Target, a bacterial corrinoid adenosyltransferase: MAKIYTKTGDRGDTRLFDGTKVRKHDDRVEAYGDVDELNSFIGAAASFLKDTELPSMLAEIQKDLFSVGAQLADPGFKNQSGAKFQIRKERIEALENAIDRFETELPALRQFILAGGGNAGALLHVARTVCRRAERRVVSLSEKVEVNPNVIEYLNRLSDFLFVIARVVNHREGKQEILW

Starting binder, a nanobody: EVQLQASGGGFVQPGGSLRLSCAASGYTYSISAMGWFRQAPGKEREFVSAIRIYGSGRTYYADSVKGRFTISRDNSKNTVYLQMNSLRAEDTATYYCAPRDDMMSAYSPEAVDYWGQGTQVTVSS

Predicted structure:
Amino acid sequence: MAKIYTKTGDRGDTRLFDGTKVRKHDDRVEAYGDVDELNSFIGAAASFLKDTELPSMLAEIQKDLFSVGAQLADPGFKNQSGAKFQIRKERIEALENAIDRFETELPALRQFILAGGGNAGALLHVARTVCRRAERRVVSLSEKVEVNPNVIEYLNRLSDFLFVIARVVNHREGKQEILW
Amino acid sequence: EVQLQASGGGFVQPGGSLRLSCAASGYTYSISAMGWFRQAPGKEREFVSAIRIYGSGRTYYADSVKGRFTISRDNSKNTVYLQMNSLRAEDTATYYCAPRDDMMSAYSPEAVDYWGQGTQVTVSS
Repeated sequence: MAKIYTKTGDRGDTRLFDGTKVRKHDDRVEAYGDVDELNSFIGAAASFLKDTELPSMLAEIQKDLFSVGAQLADPGFKNQSGAKFQIRKERIEALENAIDRFETELPALRQFILAGGGNAGALLHVARTVCRRAERRVVSLSEKVEVNPNVIEYLNRLSDFLFVIARVVNHREGKQEILW
Repeated sequence: EVQLQASGGGFVQPGGSLRLSCAASGYTYSISAMGWFRQAPGKEREFVSAIRIYGSGRTYYADSVKGRFTISRDNSKNTVYLQMNSLRAEDTATYYCAPRDDMMSAYSPEAVDYWGQGTQVTVSS
């Protein structure tokens, strides 16, 4: 055991939102950690964008992910109207509408593309894959504890949104997509 | 777990039409699209068409079928259809439907974990 850190963290323990001590490998801790990582990669990608629309949309998504993370970290969460840190269906619909709108800028895909491009596009692809991992983790958690189904739907739509805007950003920057 | 089974195959003459259907059983909120794929004897499975299950319900087609095939979805029955018109000999294949959990993988047969039996379409004079 490491002996120079906090006692709780040294034994592989961590604390949920309400102070409950759990193992660091607990599904709830893993789900929260993946959402936090996703949020960080979105912030990193946004730092390379120079326009105002996409960074603003990404900031709103980061606020959503804070709410998602806080919900996942709260073992006392109840899925009911007015619940703290609730992710609302309007946020999912906003992602769906944005996907539809941004896709109009893109050539049709007919085959698989390699994830990559310029700095922002490549980081958005990383965020996409982290988002998919976070979704899988929340699905696993939902088999054991109550999770708002909007969270899973939101993460699924978000990974599709990140795919679309990674392509949009690369297209706007003149970066060729590598077909596979 | 969503399970999809294709049906509606058969024999048809060149220029004819068939309508395939794929009914969903089970539920998952991790699906972004429903896809149609096909495999001719001795060939690899290939993408045919996909339909997004949210938003505008955008549709996608392989170049080889665009203009001849139409994918559609009946939300009330959780059923996806593939209307195949102006069929050609090269459309002869086993047709499969599969759920897709993201847009990037919607075109790739390699990302499908389980194919089921599919439905045979034979176009011959």

The site is largely helical. It combines acidic residues (Glu96, Asp100, Glu103, Asp160), arginines (Arg128, Arg132, Arg157), the polar Asn156 and the nonpolar Phe163, beside a loop running from Leu109 to Phe112. All structures and binding effects described here are computed, not measured. Numbering is sequential along each chain, with no antibody scheme applied. Every change is made in the binder, and the starting sequence is the first lead.

Round 1 combines Ser32Thr and Tyr107Met. In CDR1, Ser32 hydrogen-bonds to the target's Asn156 and Asp160, while Tyr107 in CDR3 rests on target Leu109. Following these changes, the binder is predicted to bind more weakly, and both are dropped. Met107 reaches target Leu109 and Arg110, but Thr32 loses the bond to Asn156. Binder Arg52, Asp101 and Met103 also lose polar contacts, suggesting a wider disturbance of the fit.

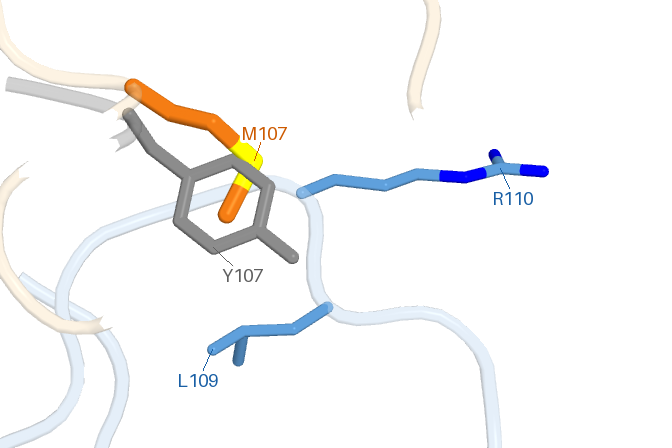
Tyr107Met beside target Leu109 and Arg110, with the old side chain in gray, the new one in orange and target residues in blue. Throughout, dashed lines are the polar contacts of just the one model drawn; the description keeps to bonds found in a majority of the models.

Round 2 makes Tyr29Gly, Met104Ala and Tyr107Phe. Tyr29 touches target Ile152, Tyr107 touches Leu109, and Met104 lies against Phe112, Ile113, Arg128 and Phe163. The set seems to help predicted binding and becomes the current lead. Gly29 has no lasting contact and Ala104 keeps only Arg128 and Phe163, whereas Phe107 spreads across Leu109, Arg110 and Gln111. Better seating of the ring may outweigh the lost packing, though no change is tested alone.

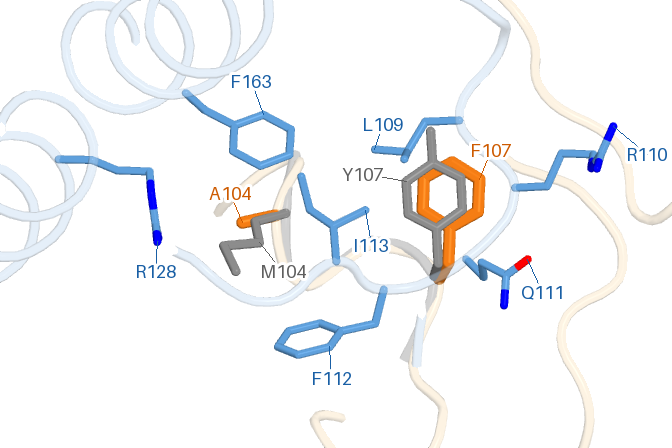
Met104Ala and Tyr107Phe with target residues Leu109 to Ile113, Arg128 and Phe163.

Round 3 tries Thr28Met and Arg52Lys. Thr28 has no regular partner, and Arg52 in CDR2 forms salt bridges with target Asp100 and Glu103. With these in place, the modelled binder holds about as before, so the lead stays. Met28 is equally unengaged, Lys52 keeps the bridges, and binder Ser30 gains a hydrogen bond to target Glu135. Either positive side chain apparently serves this acidic patch.

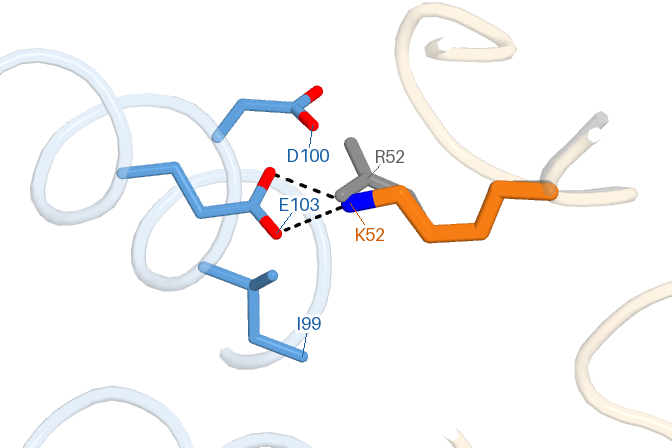
Arg52Lys near target Ile99, Asp100 and Glu103.

Round 4 pairs Met103Leu with Ser108Leu in CDR3. Met103 lies against target Asp160 and Phe163 and bonds to Asp160 through its backbone, while Ser108 makes no persistent contact. The pair improves predicted affinity and is carried forward. Leu103 preserves the methionine's contacts, and Leu108 now meets target Phe112. The added nonpolar contact is a plausible source of the gain, but the less flexible side chain at 103 could also contribute.

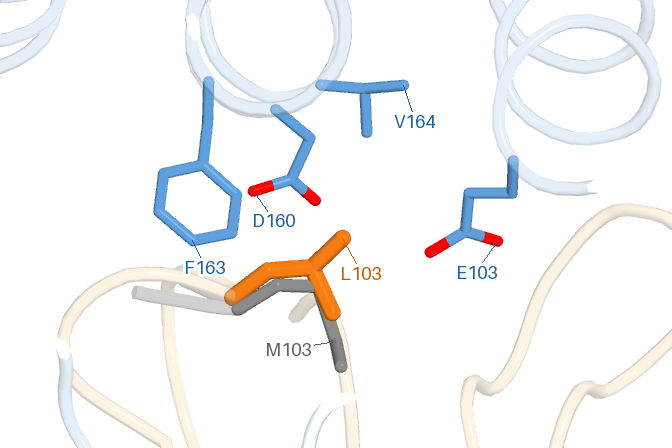
Met103Leu among target Glu103, Asp160, Phe163 and Val164.

Round 5 introduces Tyr54Arg, Gly55Glu and Asp102Asn. Tyr54 sits against target Glu96, Ile99, Arg157 and Asp160, hydrogen-bonding to the last. Gly55 grazes Glu96 and Asp100, and Asp102 forms a salt bridge with Arg132. This mutant is classed as strongly affinity-reducing in the prediction and is discarded. Arg54 lies against target Arg157, Glu55 approaches Glu96, and Asn102 cannot form the bridge. Repulsion between like charges probably compounds the loss of the ring and the ion pair.

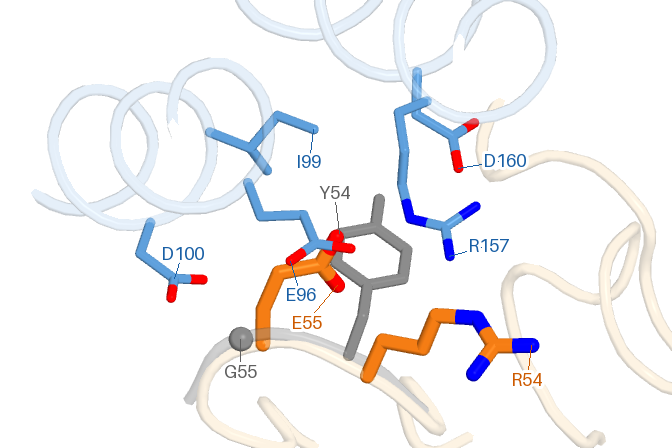
Tyr54Arg and Gly55Glu with target Glu96, Ile99, Asp100, Arg157 and Asp160.

Round 6 makes Gly55Asp, Phe107Gln and Leu108Phe. Gly55 lies at the edge of target Glu96 and Asp100, Phe107 covers Leu109 through Gln111, and Leu108 touches Phe112. After these changes, computed binding is much weaker, and the lead is unchanged. Phe108 gains contact along the target loop, but Gln107 only brushes Leu109. Asp55 sits near the target's acids, and binder residues 54, 56 and 58 lose contacts, as might be expected if repulsion displaces CDR2.

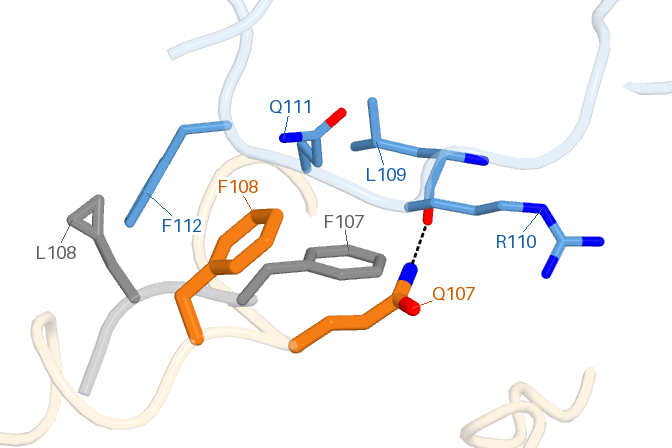
Leu108Phe and Phe107Gln along target Leu109, Arg110, Gln111 and Phe112.

Round 7 tests Phe107Tyr and Leu108Arg, replacing the residues that cover the target loop from Leu109 to Phe112. The pair appears to hurt predicted binding and is set aside. Tyr107 adds contact with Phe112 and a hydrogen bond to the Leu109 backbone, Arg108 still touches Phe112, and the binder's framework Tyr60 loses Leu109. The contacts do not clearly explain the decline, although placing a charge against Phe112 may be costly.

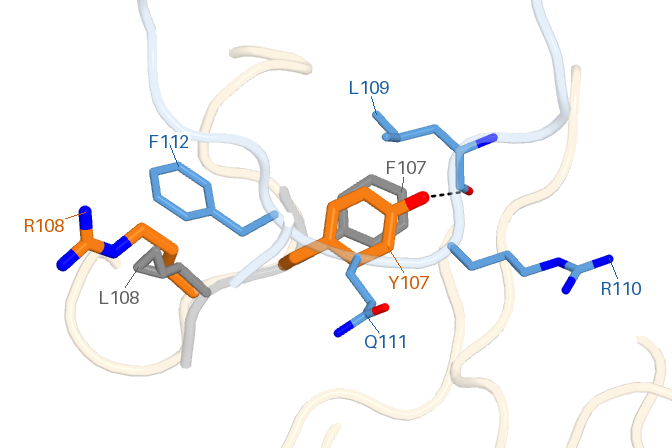
Phe107Tyr and Leu108Arg against the target loop from Leu109 to Phe112.

Round 8 brings Ser30Ala and Leu108Asn. Ser30 has a backbone hydrogen bond with target Asn156, and Leu108 leans on Phe112. Once these are substituted, the binder is expected to bind much as before, and the lead is retained. Ala30 touches Asn156 without the bond, and Asn108 still reaches Phe112. Position 108 evidently need not be nonpolar, which qualifies the reading of round 4.

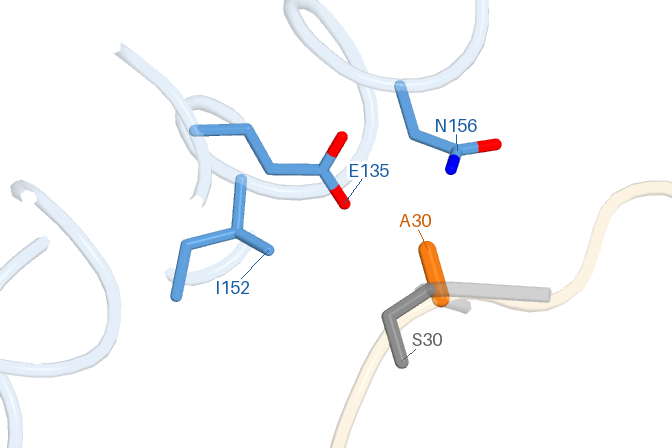
Ser30Ala near target Glu135, Ile152 and Asn156.

Round 9 combines Ser30Tyr, Asp102Gln and Phe107Asp. Ser30 bonds to target Asn156, Asp102 pairs with Arg132, and Phe107 lies on Leu109 through Gln111. The combination greatly weakens predicted affinity and is not kept. Tyr30 retains the backbone bond, but Gln102 offers Arg132 a neutral hydrogen bond in place of the salt bridge, and Asp107 scarcely meets the loop. Binder Tyr60 and Leu103 also lose contacts. Removing both the ion pair and the ring is the likely cause.

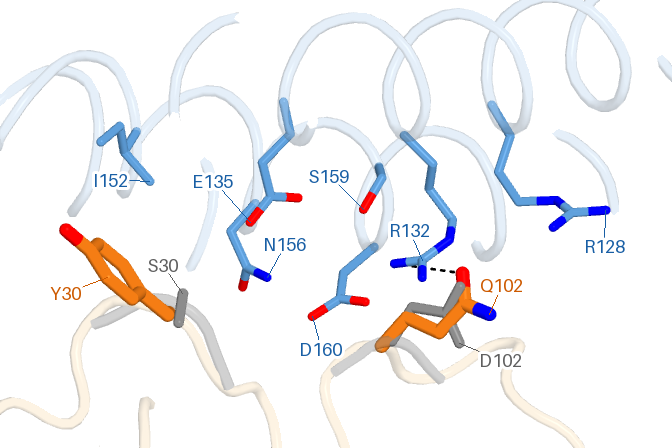
Asp102Gln and Ser30Tyr with nearby target residues, including Arg132, Glu135, Asn156 and Asp160.

Round 10 tries Arg58Lys and Leu103Phe. Arg58 engages target Glu103 through packing, a salt bridge and a hydrogen bond to its backbone, while Leu103 fits against Asp160 and Phe163. The prediction places this mutant among those that reduce affinity, so the lead stands. Lys58 hardly reaches Glu103, and binder Lys66 comes near the like-charged target Arg110. Phe103 keeps its backbone bond and Phe163 contact but no longer packs against Asp160, so the ring may fit less well than leucine.

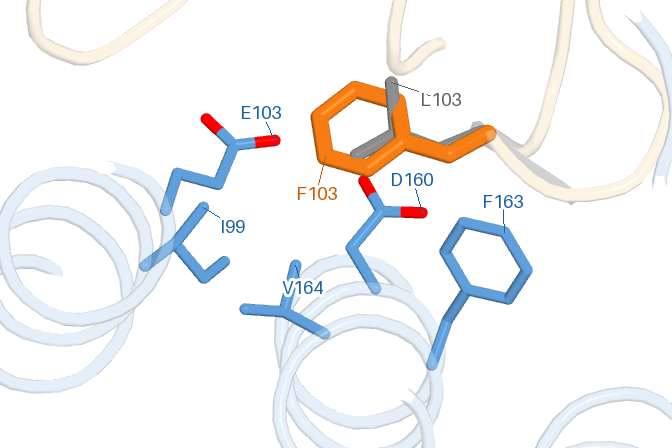
Leu103Phe among target Ile99, Glu103, Asp160, Phe163 and Val164.

Round 11 makes Tyr27His, Ser32Asp and Phe107Asn. Tyr27 skims target Arg157, Ser32 hydrogen-bonds to Asp160, and Phe107 covers Leu109 through Gln111. Following these changes, predicted binding is far weaker, and none is kept. His27 has no stable contact. Asp32 gains bonds to Asn156 and Arg157 but sits near the like-charged Asp160, and binder Ser30 and Asp101 lose backbone bonds to Asn156. Asn107 only grazes the loop, again suggesting that a small polar group cannot replace the ring.

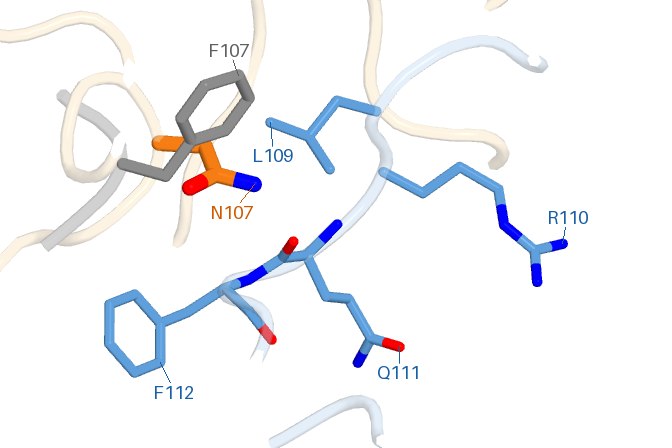
Phe107Asn beside target Leu109, Arg110, Gln111 and Phe112.

Round 12 pairs Ser30Arg with Asp102Phe, altering the residues that bond to target Asn156 and Arg132, respectively. In the model, the pair seems to hurt binding badly, and it is dropped. Arg30 keeps the backbone bond, adds a salt bridge to target Glu135 and touches Val139 and Ile152. Phe102, however, merely rests on Arg132, and binder Ala104 loses Arg128. The new contacts apparently cannot make up for the missing charge at 102.

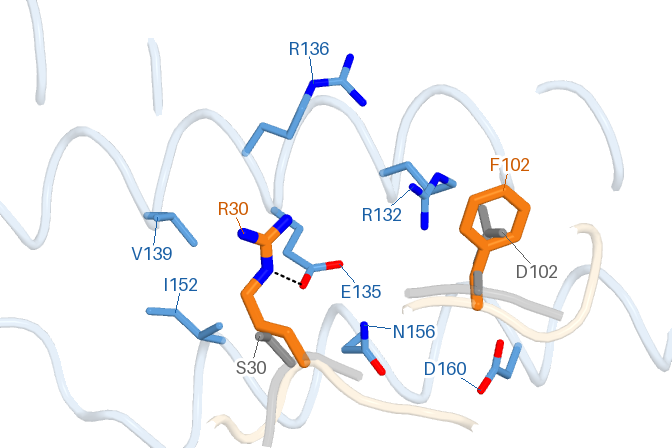
Ser30Arg and Asp102Phe with surrounding target residues, including Arg132, Glu135, Val139, Ile152 and Asn156.

Round 13 introduces Arg58Thr, Asp101Arg and Ala106Val. Arg58 forms a salt bridge with target Glu103. Asp101 forms one with Arg132 and bonds through its backbone to Arg132 and Asn156, while Ala106 has no steady partner. With these changes, the binder is predicted to bind more tightly, and it becomes the current lead. Thr58 hydrogen-bonds to Glu103, Arg101 keeps the backbone bonds, and Val106 remains unengaged. Binder Tyr60 loses its bond to Glu103, and Lys66 nears target Arg110. These contacts do not explain the gain, but the salt bridges at 58 and 101 appear dispensable.

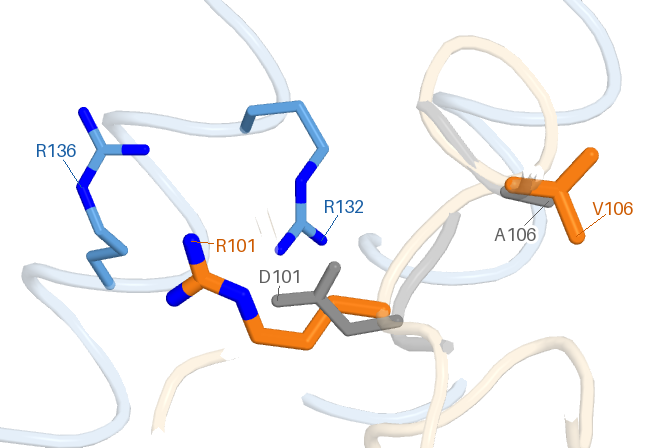
Asp101Arg and Ala106Val, shown with target Arg132 and Arg136.

Round 14 makes Arg52Gly, Tyr54Pro and Ser56Glu in CDR2. Arg52 pairs with target Asp100 and Glu103, Tyr54 spans Glu96, Ile99, Arg157 and Asp160, and Ser56 hydrogen-bonds to Asp100. The set sharply lowers computed affinity and is discarded. No reliable bound arrangement emerges, so new contacts cannot be described. Removing the positive charge and the ring while adding an acid near Asp100 probably undermines this loop's hold.

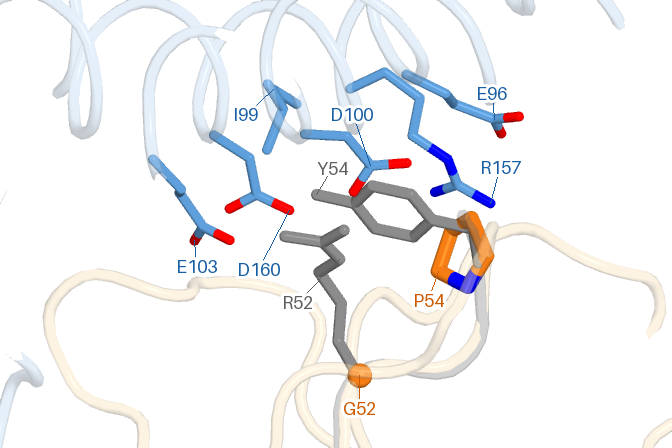
Tyr54Pro and Arg52Gly, laid onto the earlier design's pose, with target Glu96, Ile99, Asp100, Glu103, Arg157 and Asp160.

Round 15 combines Ile31Val, Gly55Leu and Asp102Asn. Ile31 has a backbone bond with target Arg157, Gly55 just reaches Asp100, and Asp102 pairs with Arg132. The mutant is predicted to be affinity-reducing, leaving the lead in place. Val31 loses the backbone bond and Asn102 the salt bridge. Leu55 meets target Glu96, Asn97 and Asp100, but binder Tyr54 stops packing against Asp160. Both the lost bonds and crowding beside the tyrosine may contribute.

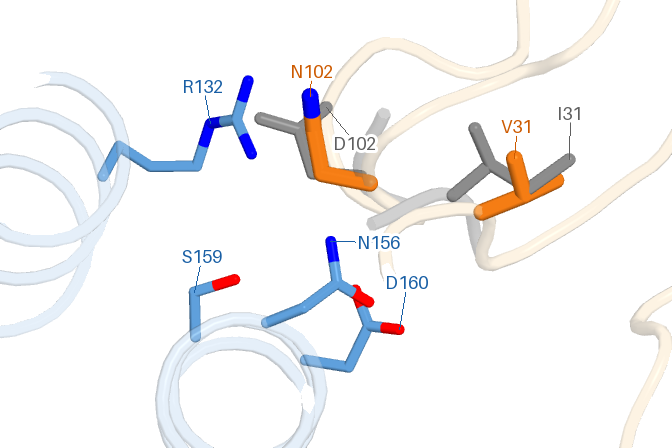
Asp102Asn and Ile31Val with target Arg132, Asn156, Ser159 and Asp160.

Round 16 tests Tyr54Phe, Ala104Phe and Leu108Phe. Tyr54 hydrogen-bonds to target Asp160 alongside its ring contacts, Ala104 touches Arg128 and Phe163, and Leu108 touches Phe112. After these changes, modelled binding is much weaker, and they are not kept. Phe54, lacking the hydroxyl, loses Asp160. Phe104 extends to target Phe112 and Ala115, while Phe108 leaves Phe112 and only brushes Trp180. The lost hydrogen bond and competition between the CDR3 rings for space are both plausible causes.

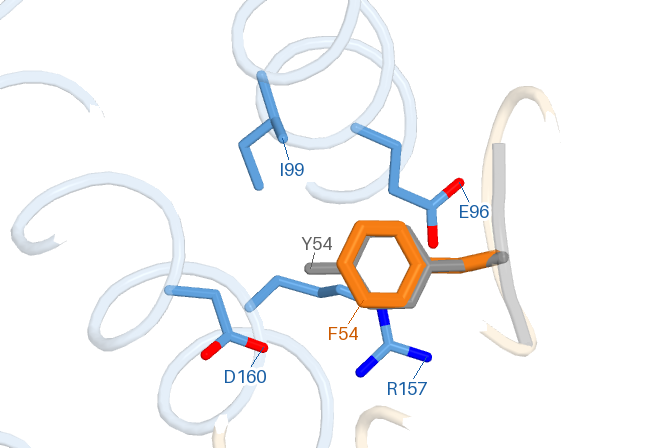
Tyr54Phe with target Glu96, Ile99, Arg157 and Asp160.

The best design is the lead from round 13, which carries Tyr29Gly, Arg58Thr, Asp101Arg, Met103Leu, Met104Ala, Ala106Val, Tyr107Phe and Ser108Leu. Its interface is modelled with confidence, and it is predicted to bind far better than the starting nanobody.

Its sequence is: EVQLQASGGGFVQPGGSLRLSCAASGYTGSISAMGWFRQAPGKEREFVSAIRIYGSGTTYYADSVKGRFTISRDNSKNTVYLQMNSLRAEDTATYYCAPRRDLASVFLPEAVDYWGQGTQVTVSS

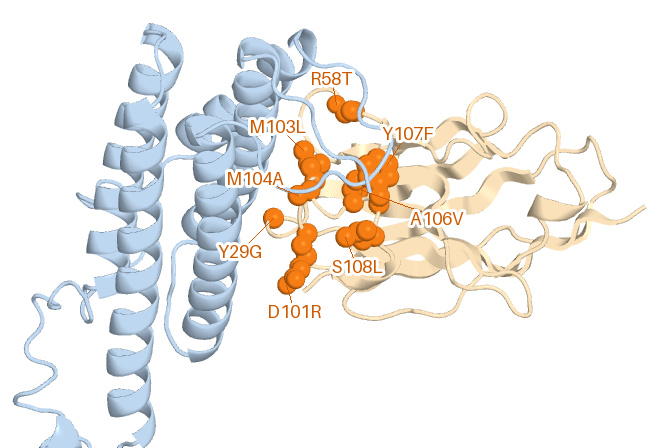
The whole final complex, with the target in pale blue, the binder in pale orange and side chains that differ from the start as orange spheres.

Because the changes come in groups, the preferences of single positions are inferences. In CDR2, the predictions favor arginine or lysine at 52 facing target Asp100 and Glu103, tyrosine at 54 to pack and bond to Asp160, glycine at 55, and serine at 56 to bond to Asp100. Threonine at 58 suffices for target Glu103. In CDR1, they favor Ser32 beside target Asn156 and Asp160, with Ile31 keeping its backbone bond to Arg157.

In CDR3, they favor aspartate at 102 for target Arg132, since every variant lacking it fares worse. Leucine at 103 and a small residue at 104 suit target Phe163, and phenylalanine at 107 covers the loop around Leu109. Position 101 appears to work through its backbone, and 108 accepts leucine or asparagine against target Phe112. The predictions disfavor acids at binder positions 32, 55 and 56, small polar residues at 107, and phenylalanine at 103, 104 or 108. Added contacts seldom appear to compensate for losing the charge at 102 or the rings at 54 and 107.